# Designing a minibinder against a DUF1320 family protein

The target is a DUF1320 family protein from an Ignavibacteriota bacterium.

Target sequence: MSSSIDYNYIIQRIPEETISALMTDSVFSDIDEEVIQEFISDADAIVDNAMSLRYIYPYEFTDEILGEKAFKMLRRWKFALVRQMMYARKYDDEEMKEINRQHKDVMTKLERLQKGEIEVAGLAMKHYSPKNLIFSKKNEQVFTNDRLTAYDNRTA

Starting binder: PKMTKEEFRARLRALAEEAGPRFQPIAENLQEILDYEDDDDDDDDVDYDELYRILRSIAAQLQ

Predicted starting complex, target first:
């Protein structure tokens, strides 16, 4: 199961007439699928780089059901970004207000994730697990203090 | 009978009210995911009883 979208995901959700209007330069040109693929790669980078601040990347599932829901959410976020990039080829901000609003909503959610205000269950995080917190109450303070006071920079 | 999506949503809200502050970011995000799912198919096969048990365990560990 992938956290990314592909061309088929897009053509299932945007009418073909609209894709043609956005992604061809003339009535005789084919749809520029390479540009769409570049938009997909950009959306992957935006979302996955933001996620990688607090989540292990490549992603690791901690639960299959929650992980699959998390990937579905990530694909929806990436789609909103790609759609905005596609519409921006032909429309100005006044003509695409709702699409820009949805793009901004995704960027806001990514910021909240980076701040820890929302959290994605089902994907492994970098900074802690409940097991580590429970296990480390007695011992982690001691080990942390030992590491801070014992500098091994002398390189034996 | 198996827990429905709507029953799960209600139980998730109740769990969030009982759980400590460290569960709240998880609960909030998951409630948003459930709101999106009407655009796509196929969460009908989800075992919400199992999902709820997992979330209760997470909330308990985060207390």
């Amino acid at each position: 199961m992938s956290s990314s979208i592909d061309y088929n995901y897009i053509i299932q959700r945007i009418p073909e007439e609209t894709i043609s209007a956005l992604m061809t330069d003339s009535v005789f040109s084919d749809i520029d699928e390479e540009v769409i693929q570049e938009f997909i790669s950009d959306a992957d980078a935006i979302v996955d780089n933001a996620m990688s601040l607090r989540y292990i990347y490549p992603y690791e599932f901690t639960d299959e059901i929650l992980g699959e829901k998390a990937f579905k959410m990530l694909r929806r976020w990436k789609f909103a970004l790609v759609r905005q990039m596609m519409y921006a080829r032909k429309y100005d901000d006044e003509e695409m207000k709702e699409i820009n609003r949805q793009h901004k909503d995704v960027m806001t959610k990514l910021e909240r994730l980076q701040k820890g205000e929302i959290e994605v269950a089902g994907l492994a995080m970098k900074h802690y697990s409940p097991k580590n917190l429970i296990f480390s109450k007695k011992n982690e303070q001691v080990f942390t203090n030992d590491r801070l006071t014992a500098y091994d920079n002398r390189t034996a | 009978p198996k827990m429905t999506k709507e029953e799960f949503r209600a139980r998730l809200r109740a769990l969030a009210e009982e759980a400590g502050p460290r569960f709240q970011p998880i609960a909030e995000n998951l409630q948003e995911i459930l709101d999106y799912e009407d655009d796509d198919d196929d969460d009908d096969d989800v075992d919400y009883d199992e999902l709820y048990r997992i979330l209760r365990s997470i909330a308990a560990q985060l207390q």

Every structure and binding outcome here is a computed prediction, with no experimental measurement behind it.

## 1. Mutant I26Y/I33V

Problem: Is I26Y/I33V predicted to sacrifice binding strength?

Solution: Yes, predicted strength falls. In the parent (the best design so far), I26 in binder helix 2 rests against target E119, and I33 against target K69 and M73. The mutant yields no reliable pose, so neither the bulkier tyrosine nor the shorter valine can be singled out. Both are dropped.

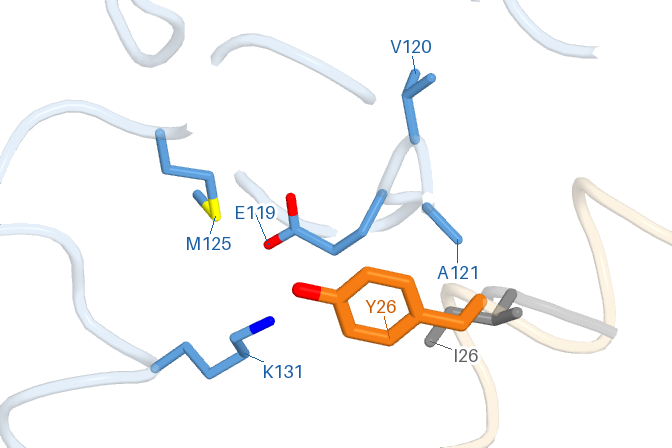
I26Y near target E119, V120 and A121, with the old side chain gray, the new one orange and target residues blue. Only one of the repeated predictions is pictured each time, with dashes for its possible hydrogen bonds; a bond that most other predictions lack is treated as absent in the text.

## 2. Mutant N29Q/D40N

Problem: Should N29Q/D40N be considered a gain-of-binding variant?

Solution: No, it is predicted to lose binding. The parent's N29, in helix 2, touches target E119, while its loop residue D40 forms a salt bridge with target R76. Removing that charge may be costly, but the mutant's placement is too uncertain to tell. The parent stays.

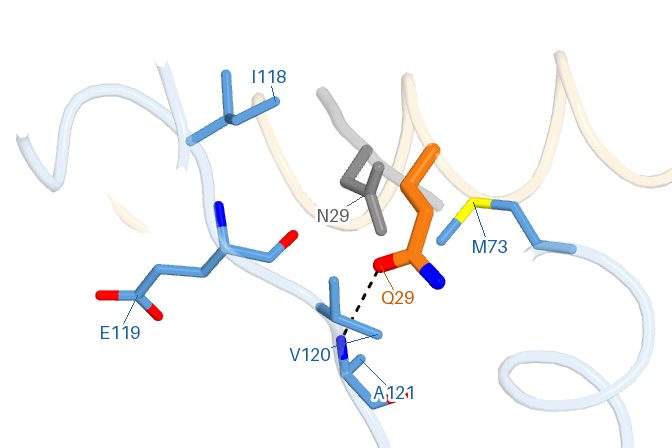
N29Q near target M73, I118, E119 and V120.

## 3. Mutant E28D/I33V

Problem: Before I order E28D/I33V, is it expected to hurt binding?

Solution: Yes, predicted binding suffers. E28 in binder helix 2 pairs with target R112 and leans on target I118. Both substitutions shorten contacting side chains, which might leave them out of reach, though no dependable pose confirms this. I33V has now appeared in two weaker mutants, never alone, and the parent stays.

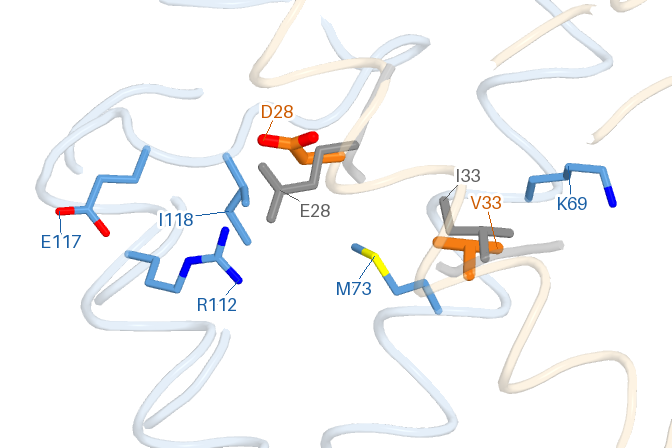
E28D/I33V with target K69, M73, R112 and I118.

## 4. Mutant L51F

Problem: Would L51F be considered an affinity-maturing change?

Solution: No, it erodes predicted affinity. L51 in binder helix 4 sits against the target's hydrophobic I65 and L66. With phenylalanine the complex cannot be modelled confidently, perhaps because a rigid ring fits this patch poorly. Leucine stays.

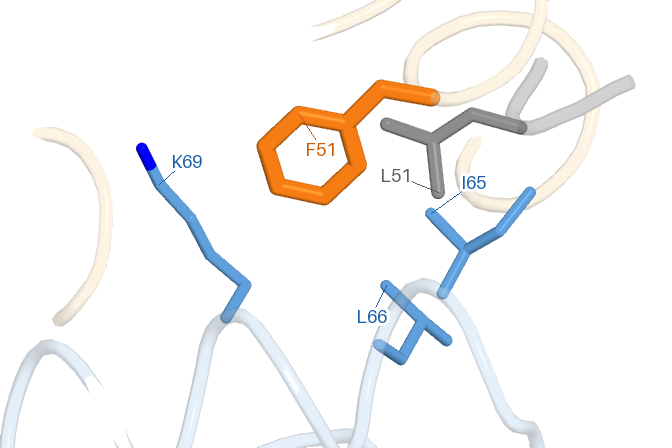
L51F beside target I65, L66 and K69.

## 5. Mutant N29L/Q61E

Problem: Is N29L/Q61E expected to keep, gain or lose binding?

Solution: It is expected to gain binding. Where binder N29 touched target E119, leucine nestles against target M73, I118 and V120, a nonpolar surface that should suit it better than an amide. Binder I26 also reaches target A121, while binder P25 and L30 lose target E117 and L66, respectively.

Position 61 in helix 4 makes no lasting contact before or after. Leucine is the likelier cause, although this pair cannot prove it. The mutant becomes the parent.

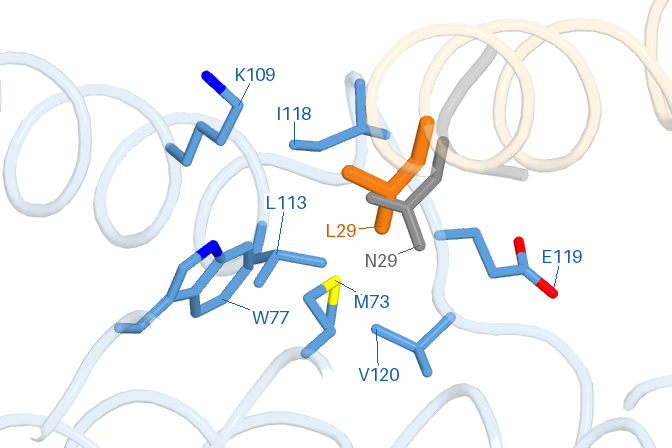
N29L among target M73, W77, I118 and V120.

## 6. Mutant L29V/D42E

Problem: Does L29V/D42E improve predicted binding, or is it a liability?

Solution: It is a predicted liability. Binder V29 keeps target M73 and I118 but trades V120 for E119, suggesting that it fills the hydrophobic patch less fully. In binder helix 3, D42E loses a salt bridge to target K72. Either could matter, and neither is kept.

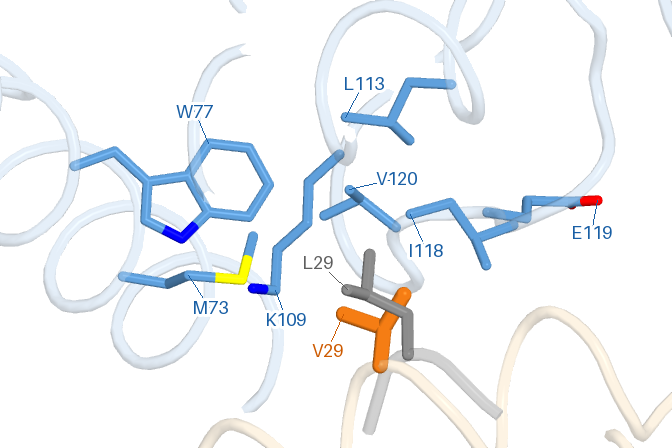
L29V facing target M73, I118, E119 and V120.

## 7. Mutant L62F

Problem: Is L62F predicted to sacrifice binding strength?

Solution: Yes, modelled strength drops. Near the end of binder helix 4, neither the parent's leucine nor phenylalanine holds a steady target contact. Some packing is even added elsewhere, so the contacts do not explain the loss. L62 stays.

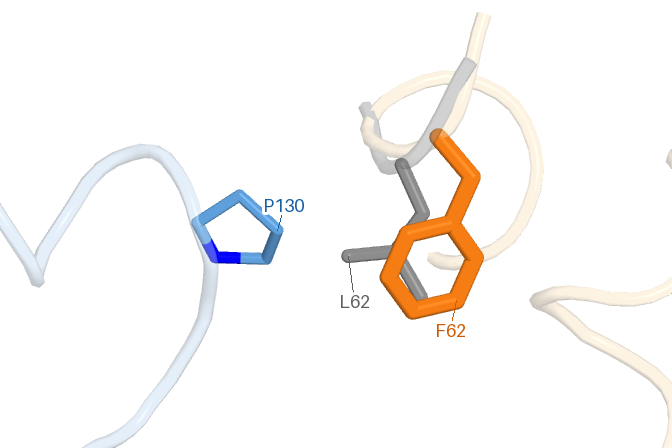
L62F near target P130.

## 8. Mutant L29N

Problem: Should L29N be considered a gain-of-binding variant?

Solution: No, it loses predicted binding. The restored asparagine only grazes target M73, I118, E119 and V120, and binder I26 lets go of target A121. Because E61 is still present, this mutant isolates position 29 and supports leucine's hydrophobic packing as a source of the earlier gain. L29 stays.

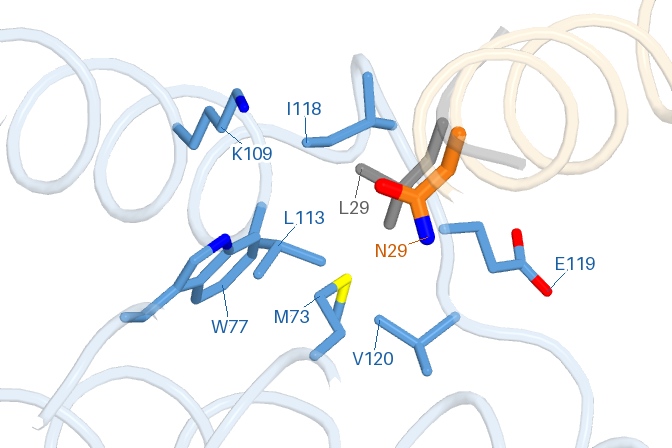
L29N beside target M73, I118, E119 and V120.

## 9. Mutant E61D/L62F

Problem: Before I order E61D/L62F, is it expected to hurt binding?

Solution: Yes, binding is predicted to suffer. Neither helix 4 position engages the target steadily in the parent. D61 now brushes target R154 and T155, while F62 still finds no partner. L62F was unfavorable alone, so the aspartate's own effect is unclear. Both are dropped.

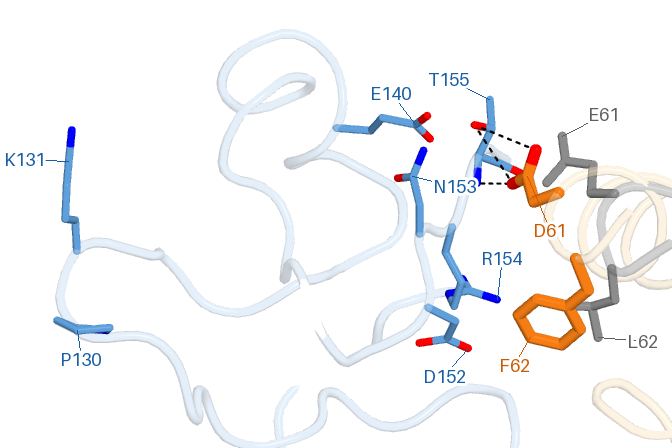
E61D/L62F near target P130, R154 and T155.

## 10. Mutant D42N

Problem: Would D42N be considered an affinity-maturing change?

Solution: No, predicted affinity stays about flat. Neutralizing this helix 3 residue removes its salt bridge to target K72, and packing elsewhere is both gained and lost. That bridge therefore appears dispensable, which makes valine the stronger suspect in L29V/D42E. The parent stays.

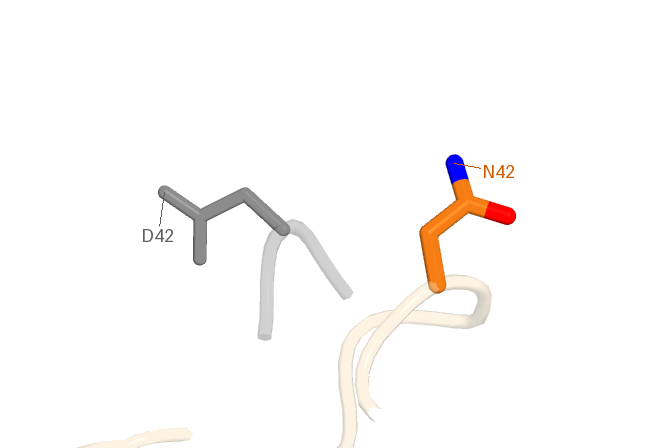
D42N, with the old binder laid onto the new pose and no target residue close enough to draw.

## 11. Mutant D42E/E61F

Problem: Is D42E/E61F expected to keep, gain or lose binding?

Solution: It is expected to lose binding. Binder E42 again misses target K72, while F61 finds new packing against target P130 and I134. The binder shifts, and its I26 loses target A121. The ring may draw it away from a better fit, but its effect is not isolated. Neither substitution is kept.

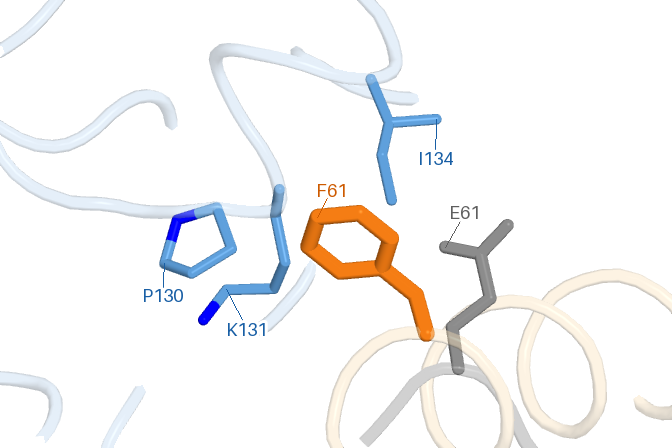
E61F beside target P130, K131 and I134.

## 12. Mutant L55I

Problem: Does L55I improve predicted binding, or is it a liability?

Solution: Neither, as it is predicted to be roughly neutral. L55 in binder helix 4 touches target L66, and isoleucine gives up that contact. New packing by binder P25, L29 and E32 may offset this and other losses. The parent stays.

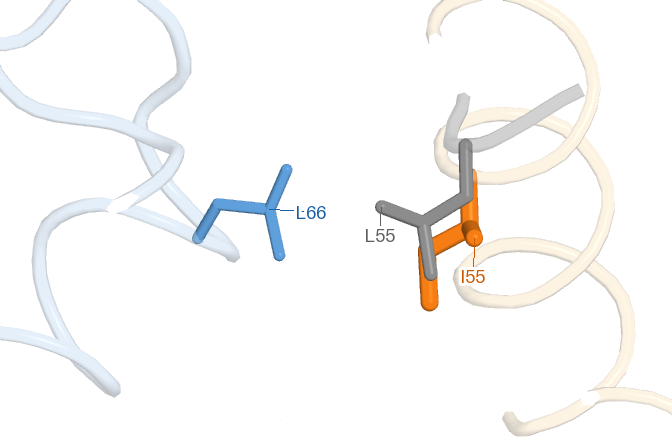
L55I near target L66.

## 13. Mutant P25E/E32F

Problem: Is P25E/E32F predicted to sacrifice binding strength?

Solution: Yes, predicted strength falls sharply. In binder helix 2, P25 lies against target I118 and makes a backbone hydrogen bond with target E119, while E32 pairs with target K109. The mutant has no trustworthy pose. It plausibly suffers from placing an acid near the target's E117 and E119, from losing the K109 bridge, or from both. The parent stays.

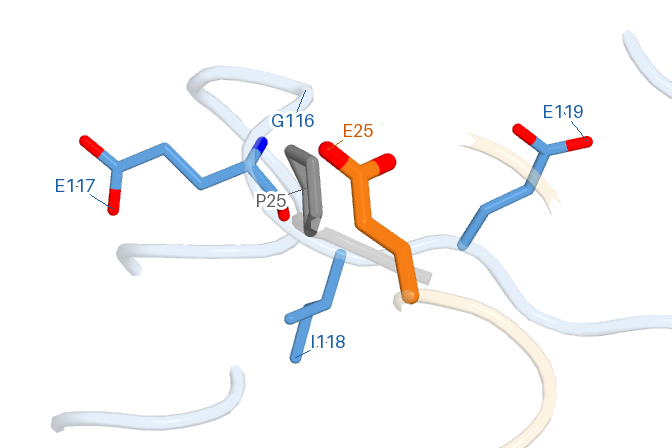
P25E beside the target loop from G116 to E119.

## 14. Mutant E32D

Problem: Should E32D be considered a gain-of-binding variant?

Solution: Yes, it gains predicted binding. Binder D32 preserves the salt bridge to target K109 and now also packs against that lysine. Binder L29 adds target W77, and binder P25 regains target E117. The shorter acid may let helix 2 settle closer without giving up its charge. This is the new parent.

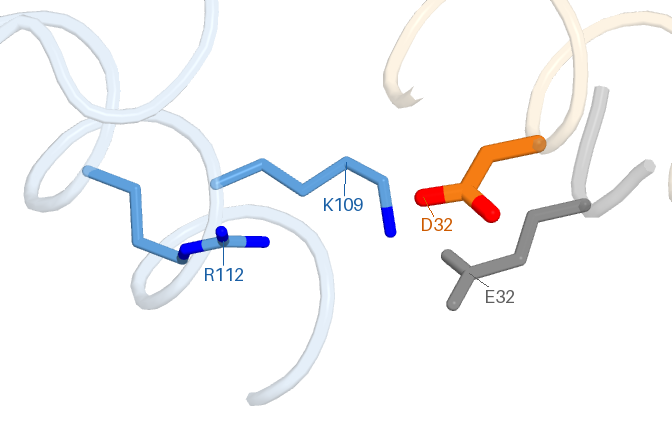
E32D with target K109 and R112.

## 15. Mutant E28F/D32E

Problem: Before I order E28F/D32E, is it expected to hurt binding?

Solution: Yes, predicted binding suffers badly. Binder F28 still touches target I118 but cannot form the salt bridge to target R112. Binder E32 keeps its bridge to target K109 but loses the packing, and the pose shifts. Undoing E32D probably accounts for some of the drop, and the missing charge at 28 may add to it. Both are dropped.

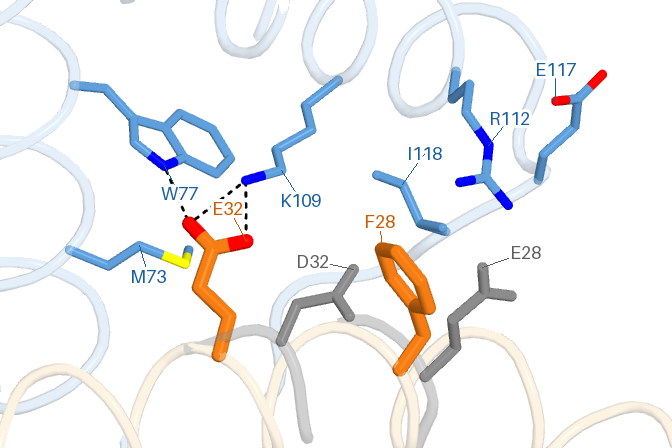
E28F/D32E facing target K109, R112 and I118.

## 16. Mutant I54A

Problem: Would I54A be considered an affinity-maturing change?

Solution: Yes, predicted affinity rises. I54 in binder helix 4 presses against the target's charged D63, an awkward partner for a hydrophobic side chain. With alanine the binder repositions, and this residue meets target L66 instead. Removing bulk seems to allow a better fit, and the mutant becomes the parent.

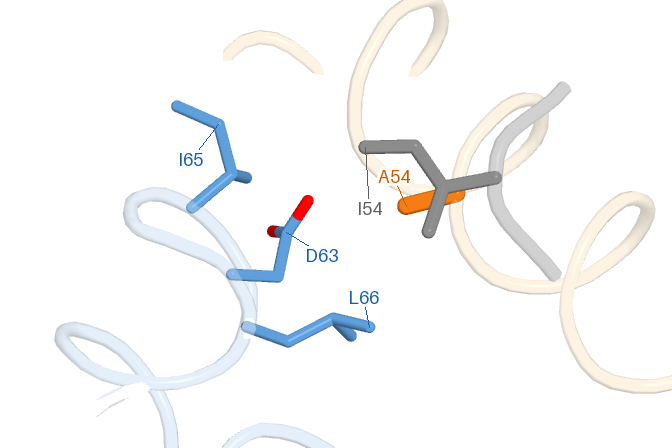
I54A near target D63, I65 and L66.

## 17. Mutant S57R/I58R

Problem: Is S57R/I58R expected to keep, gain or lose binding?

Solution: It is expected to gain binding. In binder helix 4, S57 had no steady partner, whereas R57 forms a salt bridge with target D63. Position 58 stays marginal, skimming target L66 and A121 as isoleucine, and L66 and E119 as arginine.

Binder A54 adds target I65, while binder L51 loses target I65 and L66. The new bridge is a plausible cause of the gain, though neither arginine is tested alone. Both are kept.

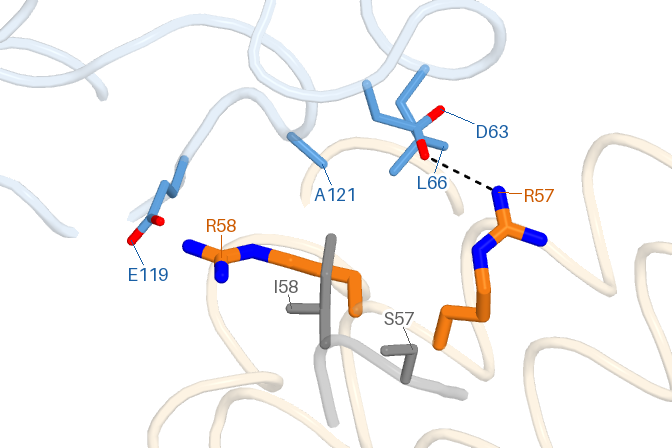
S57R/I58R with target D63, L66, E119 and A121.

## The overall best design

The best design carries N29L/E32D/I54A/S57R/I58R/Q61E. It is predicted to bind far better than the starting binder, with a confidently modelled interface.

Final binder: PKMTKEEFRARLRALAEEAGPRFQPIAELLQDILDYEDDDDDDDDVDYDELYRALRRRAAELQ

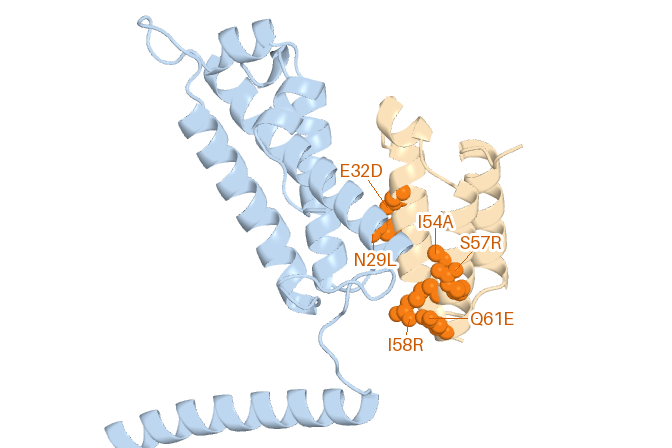
The final complex, with the target pale blue, the binder pale orange and side chains that differ from the start as orange spheres.

## What this target wants from a binder

On binder helix 2, the predictions favor a hydrophobic center, with leucine at 29 against target M73, W77, I118 and V120. P25, I26 and I33 flank it, and P25 holds the backbone hydrogen bond to target E119. Acids suit the nearby target K109 and R112: glutamate at 28 and the shorter aspartate at 32, both paired with R112 in the final model. Binder D40, D42 and D43 meet the basic patch of target R13, K72 and R76, although the charge at 42 proves dispensable in an earlier parent.

On helix 4, the predictions favor leucine at 51, which ends up against target K69, and a small alanine at 54 against target I65 and L66. They also favor the arginine pair at 57 and 58, with R57 reaching target D63.

They disfavor asparagine at 29 and phenylalanine at 51 or 62. Mutants that replace the acid at 28 or 32 with an aromatic ring fare worst, though each carries a second substitution.